# Fitting an antibody to a bacterial iron-sulfur cluster carrier protein

How can an antibody grip a surface where greasy side chains, charges and exposed backbone lie side by side? This bacterial iron-sulfur cluster carrier protein poses that problem across a patch of helices and loops. Everything said here about structures and binding comes from computation rather than measurement.

Target: MNSEQDKPIVEQSQPASQNTQSEVDPLELQQRIIRVLRSIFDPEIPVNIYDLGLIYKLEVQPTGEVYIRMTLTSPMCPSAATLPYEVEQKVRQVPGVKEVKLELVWDPPYHPSMMSDAARIQLGFFD

Starting antibody Fv: VH: QVQLQQSGAELVRPGTSVKMSCKAAGYTFTDFFMGWIKQRPGHGLEWIGDIYLGDGLINYNEKFKVKATLTADTSSVTAYMQLSSLTSEDSAIYYCTRKDSKDGYYWGQGTLVTVSA VL: DIVMTQSPSSLAMSVGQKVTLSCKSSQSLYLVLFQRNYLAWYQQKPGQSPKMLVYFASNRASGVPDRFIGSGSGTDFTLTISSVQAEDLADYFCQQFKRYPLTFGAGTKLELK

Predicted starting complex, target first:
Amino acid sequence: MNSEQDKPIVEQSQPASQNTQSEVDPLELQQRIIRVLRSIFDPEIPVNIYDLGLIYKLEVQPTGEVYIRMTLTSPMCPSAATLPYEVEQKVRQVPGVKEVKLELVWDPPYHPSMMSDAARIQLGFFD
Amino acid sequence: QVQLQQSGAELVRPGTSVKMSCKAAGYTFTDFFMGWIKQRPGHGLEWIGDIYLGDGLINYNEKFKVKATLTADTSSVTAYMQLSSLTSEDSAIYYCTRKDSKDGYYWGQGTLVTVSA
Amino acid sequence: DIVMTQSPSSLAMSVGQKVTLSCKSSQSLYLVLFQRNYLAWYQQKPGQSPKMLVYFASNRASGVPDRFIGSGSGTDFTLTISSVQAEDLADYFCQQFKRYPLTFGAGTKLELK
């Protein structure tokens, strides 16, 4: 077998190269964004929008570009213009985020089954 | 039966910090919230915050957001609360509570913190 | 914050009497989508931690005697002890768990004559 490659590891310690590339770790940046989303609450159901299941997609690039697809609990909600704006603004303020594209969608329509286990426990939905 | 085992009483000086623990003994799943409640004579019961052990979601009462820091160790099913910059107003009994999907709501025995010069 | 107001602040009763404790919230605790009132009642005996008696306004917690009856909806809630026993000497608190921060009433102290 190819036993080898022990080579070289030689990759030596590489502290000096970090300045020449995007140092944004997408997973770390995603976690920061999720923490912010967990601080934003739905006005009708008092649960944060991430655990409520309103975020259908969150894509984070190493460049700091972020794409969010989200919905609302009802298309008749008076907050339809304000909640997506709040999400976009707060995510844009996360260190490491350079640009945010947010799409508000209605398909699939929101359903309470989209809630996380944390939200179900918080609201007391017991099987 | 699930039991909440809280760390022992603390006698501490003003300006210091204290860290207390709450272990969910006899329970191996982490799909629950561990909450923290302060009780002081004349001030009733105050909710400090909670932490979901499943993924570390933390909710703070804004009143306590600077004073208290909630953490957890899922491998030992233990939650921690650290109180910083202690004053005499922090002298109280601190309870942990557990809420899970089974309608259970359990309280620990409490940790007495006494802040004395 | 949702303010919880309990009355009376204290009450002295004889064994066997019916006791009614009041709890009022500054906002409705009813969530229409889930058809629940997010209100709980707790008992705290001297020297002990609180124990849940009732959740969702009227559901008795496991192991709680039938004499403890929660009722009410919206902003007005009642805990009734249909026939007070000697072991019911305690403080009684209501708590809303609809919105953070979770908040408690100031309590009603039940004393026996």

Numbering is sequential along each chain. Antibody residues are marked VH or VL, and unmarked residues belong to the target. Each step edits the current lead, initially the starting design, and is compared with it.

## Step 1

What does VH D55R do in CDR-H2? It is predicted to bind far worse and is dropped. VH Asp55 forms a salt bridge with helical Arg38, despite lying near Asp51. With arginine, no reliable binding pose emerges, probably because an attraction to Arg38 becomes a repulsion.

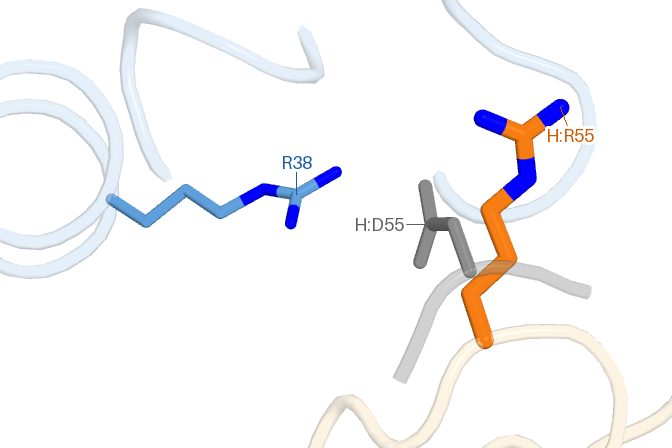
VH D55R beside Arg38, with the old side chain gray, the new one orange and target residues blue. Only one of the repeated predictions is pictured each time, with dashes for its possible hydrogen bonds; the text counts only contacts that most of the models share.

## Step 2

How does VH S101Y with VL F34L/K98R/L102F fare? Computed binding goes up, and this becomes the current lead.

In CDR-L3, VL Arg98 reaches Glu44 with a salt bridge and a backbone hydrogen bond, where lysine only grazed Pro46. VL Phe102 covers Pro46, which leucine did not reach. In CDR-L1, VL Leu34 keeps Leu123 and Phe125 while trading Ile45 and Met115 for Pro112. VH Tyr101, like serine, only brushes the target here. Better coverage of the loop around Pro46 may help, but no edit can be credited alone.

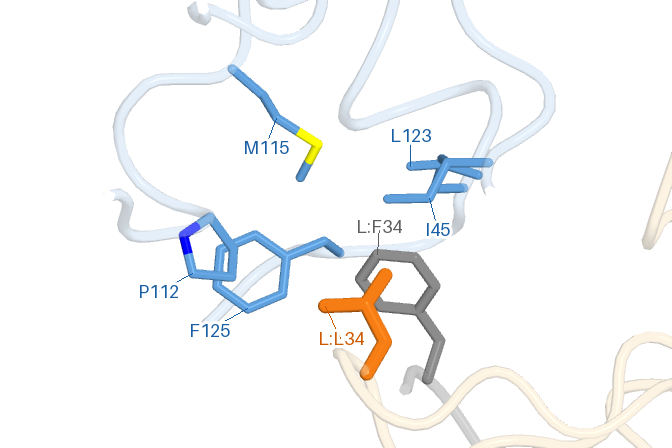
VL F34L with Ile45, Pro112, Met115, Leu123 and Phe125.

## Step 3

What follows from VH F33W with VL F97L? The pair is predicted to be beneficial and is carried forward. In CDR-H1, VH Phe33 rests on helical Ala118 and Gln122. Tryptophan also reaches Ile121 and hydrogen-bonds to the Ala118 backbone, plausibly through its ring NH. VL residue 97 hardly meets Pro46 either way. The contacts point toward tryptophan, though its effect is not isolated.

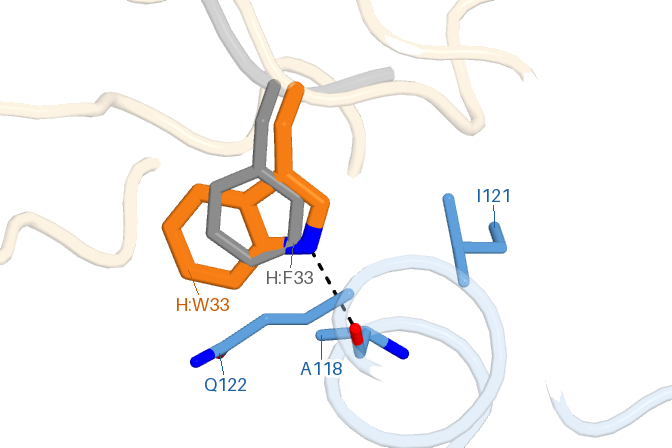
VH F33W with Ala118, Ile121 and Gln122.

## Step 4

What about VH Y101L with VL L33F? This variant is predicted to bind more weakly and is set aside. In the current lead, VH Tyr101 of CDR-H3 lies against Leu123 and Gly124; leucine meets Ile121 and Phe126 instead. VL Phe33 adds Thr73 to leucine's contacts with Ile45, Tyr110 and Pro112. Meanwhile, VL Arg36 loses its hydrogen bond to the Leu123 backbone, and VH Lys102 leaves Phe126. Either edit might disturb the fit around this end of the target.

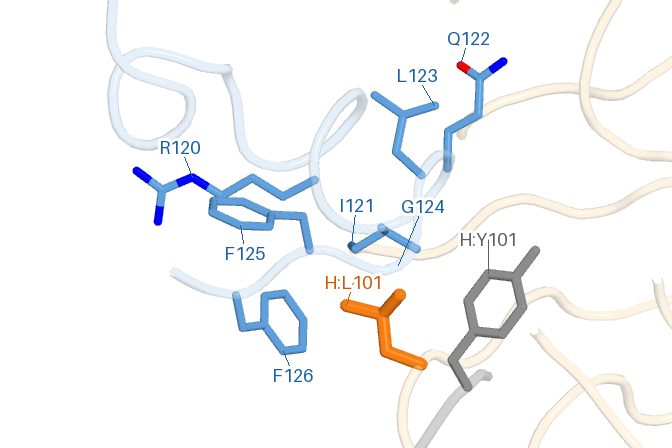
VH Y101L beside the target stretch from Arg120 to Phe126.

## Step 5

Does VH N59I change anything? It is predicted to be neutral, so the current lead stands. VH Asn59 skims Phe41 and Gln122, whereas isoleucine settles against Phe41. A hydrocarbon side chain suits an aromatic neighbour, yet this contact brings no evident gain.

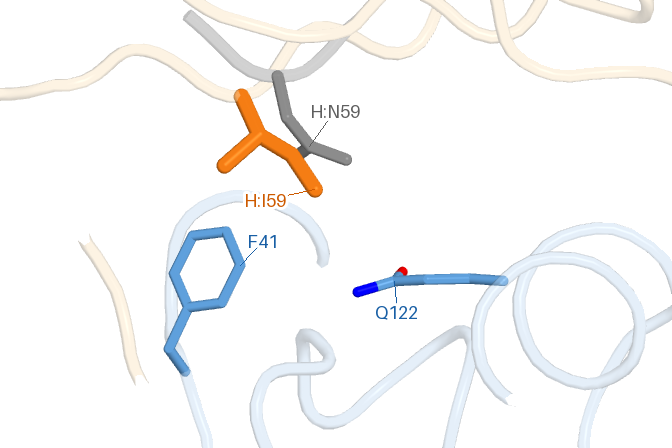
VH N59I with Phe41 and Gln122.

## Step 6

Where does VH F32H/Y101F leave the design? Computed binding holds steady, and neither edit is kept. VH His32 gives up phenylalanine's faint touch on Ile121. VH Phe101 lies on Leu123 and Gly124 just as tyrosine does, suggesting that the hydroxyl contributes little.

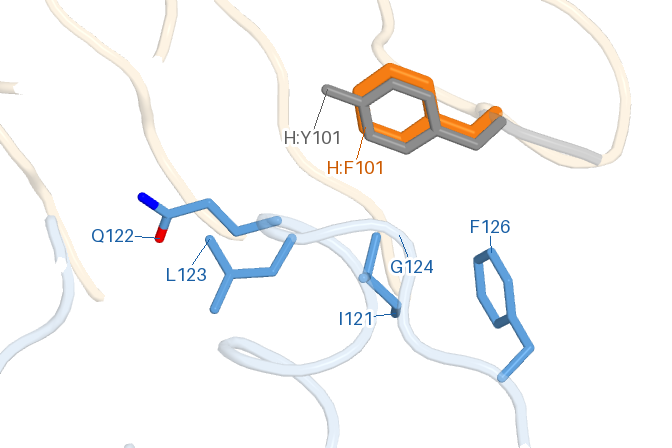
VH Y101F with Ile121, Gln122, Leu123, Gly124 and Phe126.

## Step 7

What is the effect of VH Y52S with VL Y38D? Computed binding falls sharply, and the pair is discarded. VH Tyr52 covers Ala118 and Ile121, while VL Tyr38 presses against Leu123 and hydrogen-bonds to its backbone. Neither replacement holds a contact. The pose shifts, and VH Trp33 loses Ala118 and Ile121 too. Short polar groups probably cannot replace rings on this nonpolar surface, although the two losses cannot be separated.

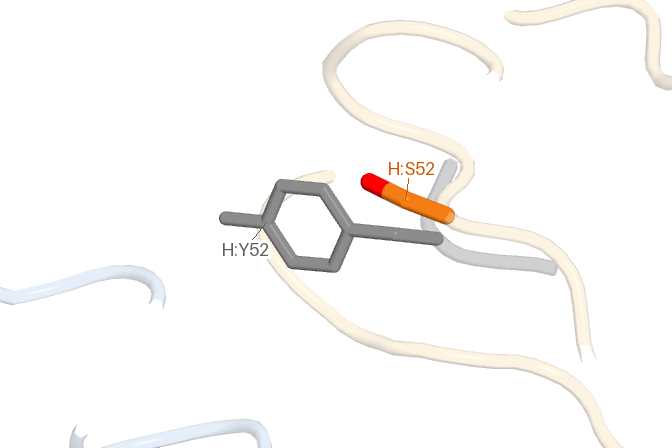
VH Y52S, with the old binder laid onto the new pose and no target residue near enough to draw.

## Step 8

How does VH K99Y compare? It is predicted to bind worse, so lysine stays. This CDR-H3 lysine hydrogen-bonds to the backbone of Gln122, whereas tyrosine merely leans on that residue. A flexible amine seems better suited to this spot than a bulky ring.

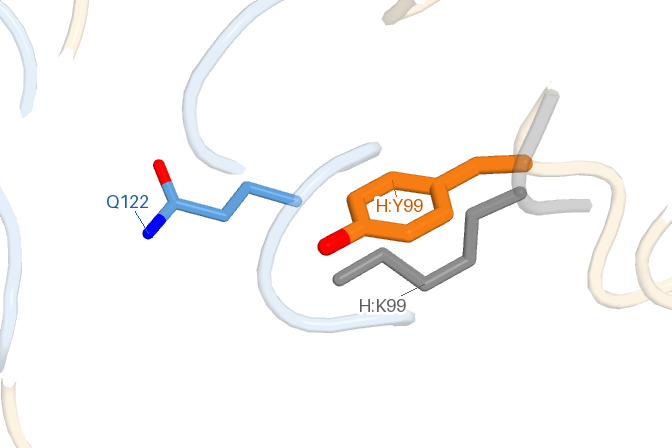
VH K99Y beside Gln122.

## Step 9

What happens with VL L31F? The edit is predicted to be deleterious and is not retained. Both side chains contact Ile45, but neighbouring VL Leu33 now loses it, while VH Asp50 and VH Lys99 gain hydrogen bonds to Gln122. Crowding in CDR-L1 is possible, but these mixed changes offer no clear explanation.

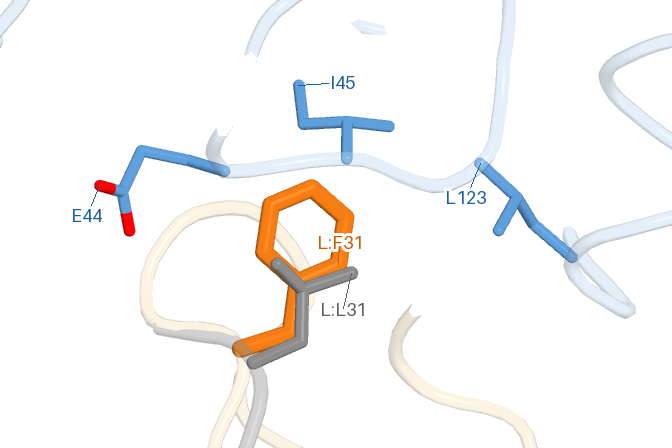
VL L31F with Glu44, Ile45 and Leu123.

## Step 10

What comes of VH W33F with VL Y100H? Predicted binding is about the same, and the current lead remains. VH Phe33 forfeits Ile121 and the Ala118 hydrogen bond. VL His100 keeps tyrosine's packing on Phe41 and Pro46 but loses its hydrogen bonds to Gln122 and the Pro46 backbone. Either tryptophan matters less than step 3 suggests, or histidine offsets its removal.

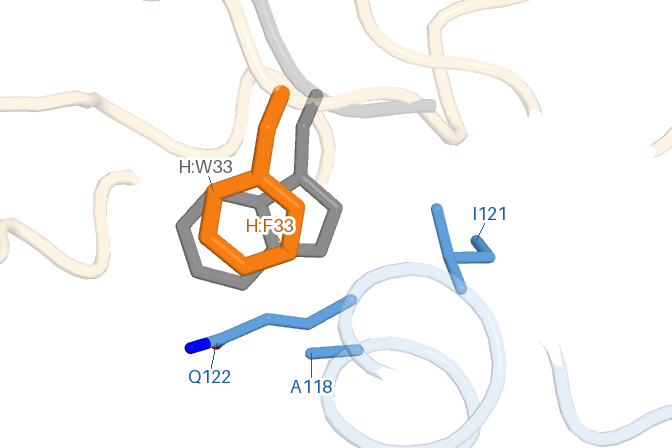
VH W33F with Ala118, Ile121 and Gln122.

## Step 11

How does the design respond to VL F56L/Y100S? The pair is predicted to be neutral and is left behind. VL Leu56 loses phenylalanine's marginal contact with Leu123 and Gly124. VL Ser100 only grazes Pro46, giving up tyrosine's packing and hydrogen bonds, and VL Arg36 releases the Leu123 and Gly124 backbone. These interactions appear less valuable than they look.

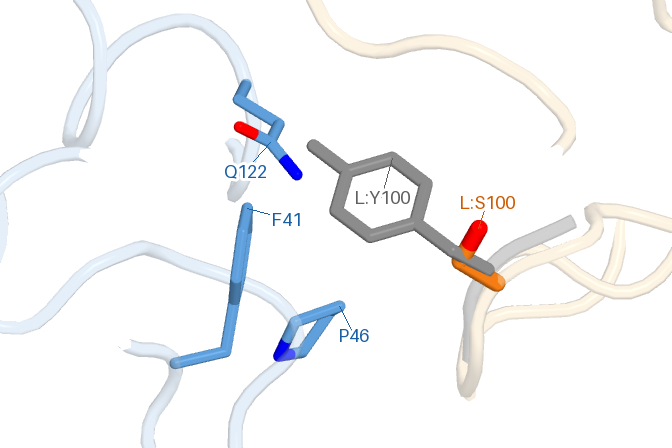
VL Y100S with Phe41, Pro46 and Gln122.

## Step 12

What does VL Y100L do alone? It is predicted to bind more tightly and becomes the current lead. Leucine retains Phe41 but gives up Pro46 and tyrosine's hydrogen bonds, so the contacts alone do not explain the gain. Perhaps a compact nonpolar group fits Phe41 without the cost of burying a polar one, a balance that histidine and serine would miss.

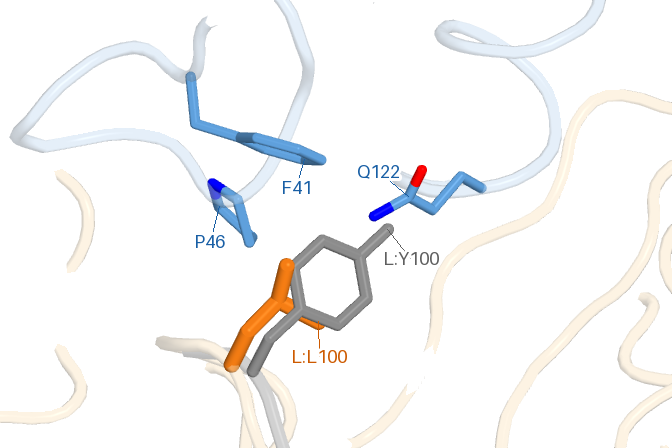
VL Y100L with Phe41, Pro46 and Gln122.

## Step 13

What difference does VL R98A make? Computed binding is essentially unchanged, and arginine stays. Alanine loses the salt bridge and backbone hydrogen bond to Glu44, barely reaching it or Pro46. The pairing looks dispensable, possibly because VL Arg99 also engages Glu44 in the current lead.

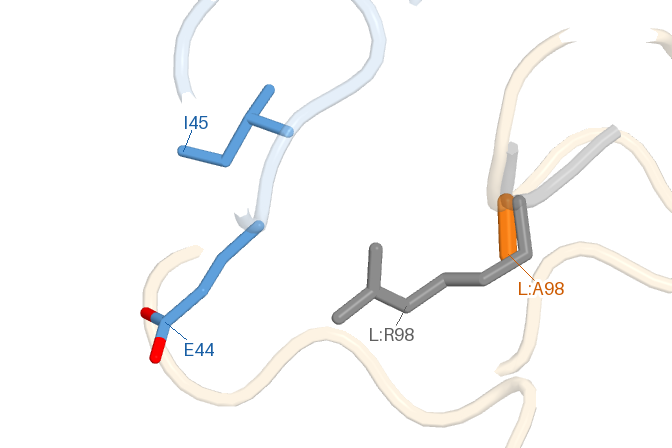
VL R98A with Glu44 and Ile45.

## Step 14

What results from VH Y101K/K102I? The edits are predicted to be neutral together and are not adopted. VH Lys101 keeps only Phe126 of tyrosine's partners, losing Leu123 and Gly124, while VH Ile102 loses lysine's contact with Phe126. VH Lys99 gains contacts with Ile121 and the Gln122 backbone, which may compensate. A ring at VH position 101 thus seems optional.

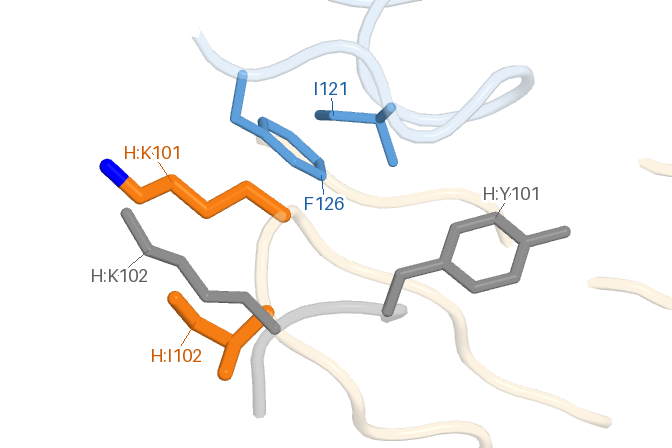
VH Y101K/K102I with Ile121 and Phe126, the old binder laid onto the new pose.

## What this target wants

The best design comes from step 12 and carries VH F33W/S101Y and VL F34L/F97L/K98R/Y100L/L102F. It is predicted to bind far better than the start, with a confidently modelled interface.

Final design: VH: QVQLQQSGAELVRPGTSVKMSCKAAGYTFTDFWMGWIKQRPGHGLEWIGDIYLGDGLINYNEKFKVKATLTADTSSVTAYMQLSSLTSEDSAIYYCTRKDYKDGYYWGQGTLVTVSA VL: DIVMTQSPSSLAMSVGQKVTLSCKSSQSLYLVLLQRNYLAWYQQKPGQSPKMLVYFASNRASGVPDRFIGSGSGTDFTLTISSVQAEDLADYFCQQLRRLPFTFGAGTKLELK

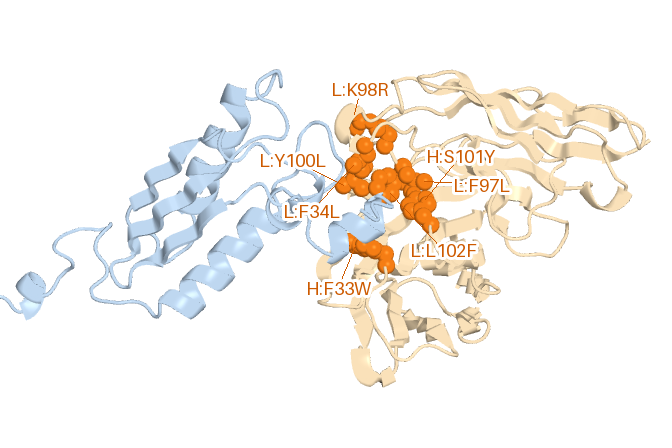
The final complex, with the target pale blue, the binder pale orange and side chains changed from the start as orange spheres.

The predictions favor an acid at VH 55 facing Arg38, aromatic rings at VH 33 and VH 52 over Ala118 and Ile121, and tyrosine at VL 38 against Leu123. They prefer leucine at VL 100 beside Phe41, leucine at VL 31 beside Ile45, and lysine at VH 99 near Gln122. VL Leu33, VL Leu34 and VL Phe102 complete the nonpolar cover, though their individual worth is untested.

They argue against a positive charge at VH 55, rings at VL 31 or VH 99, replacing VH Tyr52 and VL Tyr38 together with small polar residues, and combining VH Leu101 with VL Phe33. Extra contacts, even salt bridges, do not reliably raise computed binding.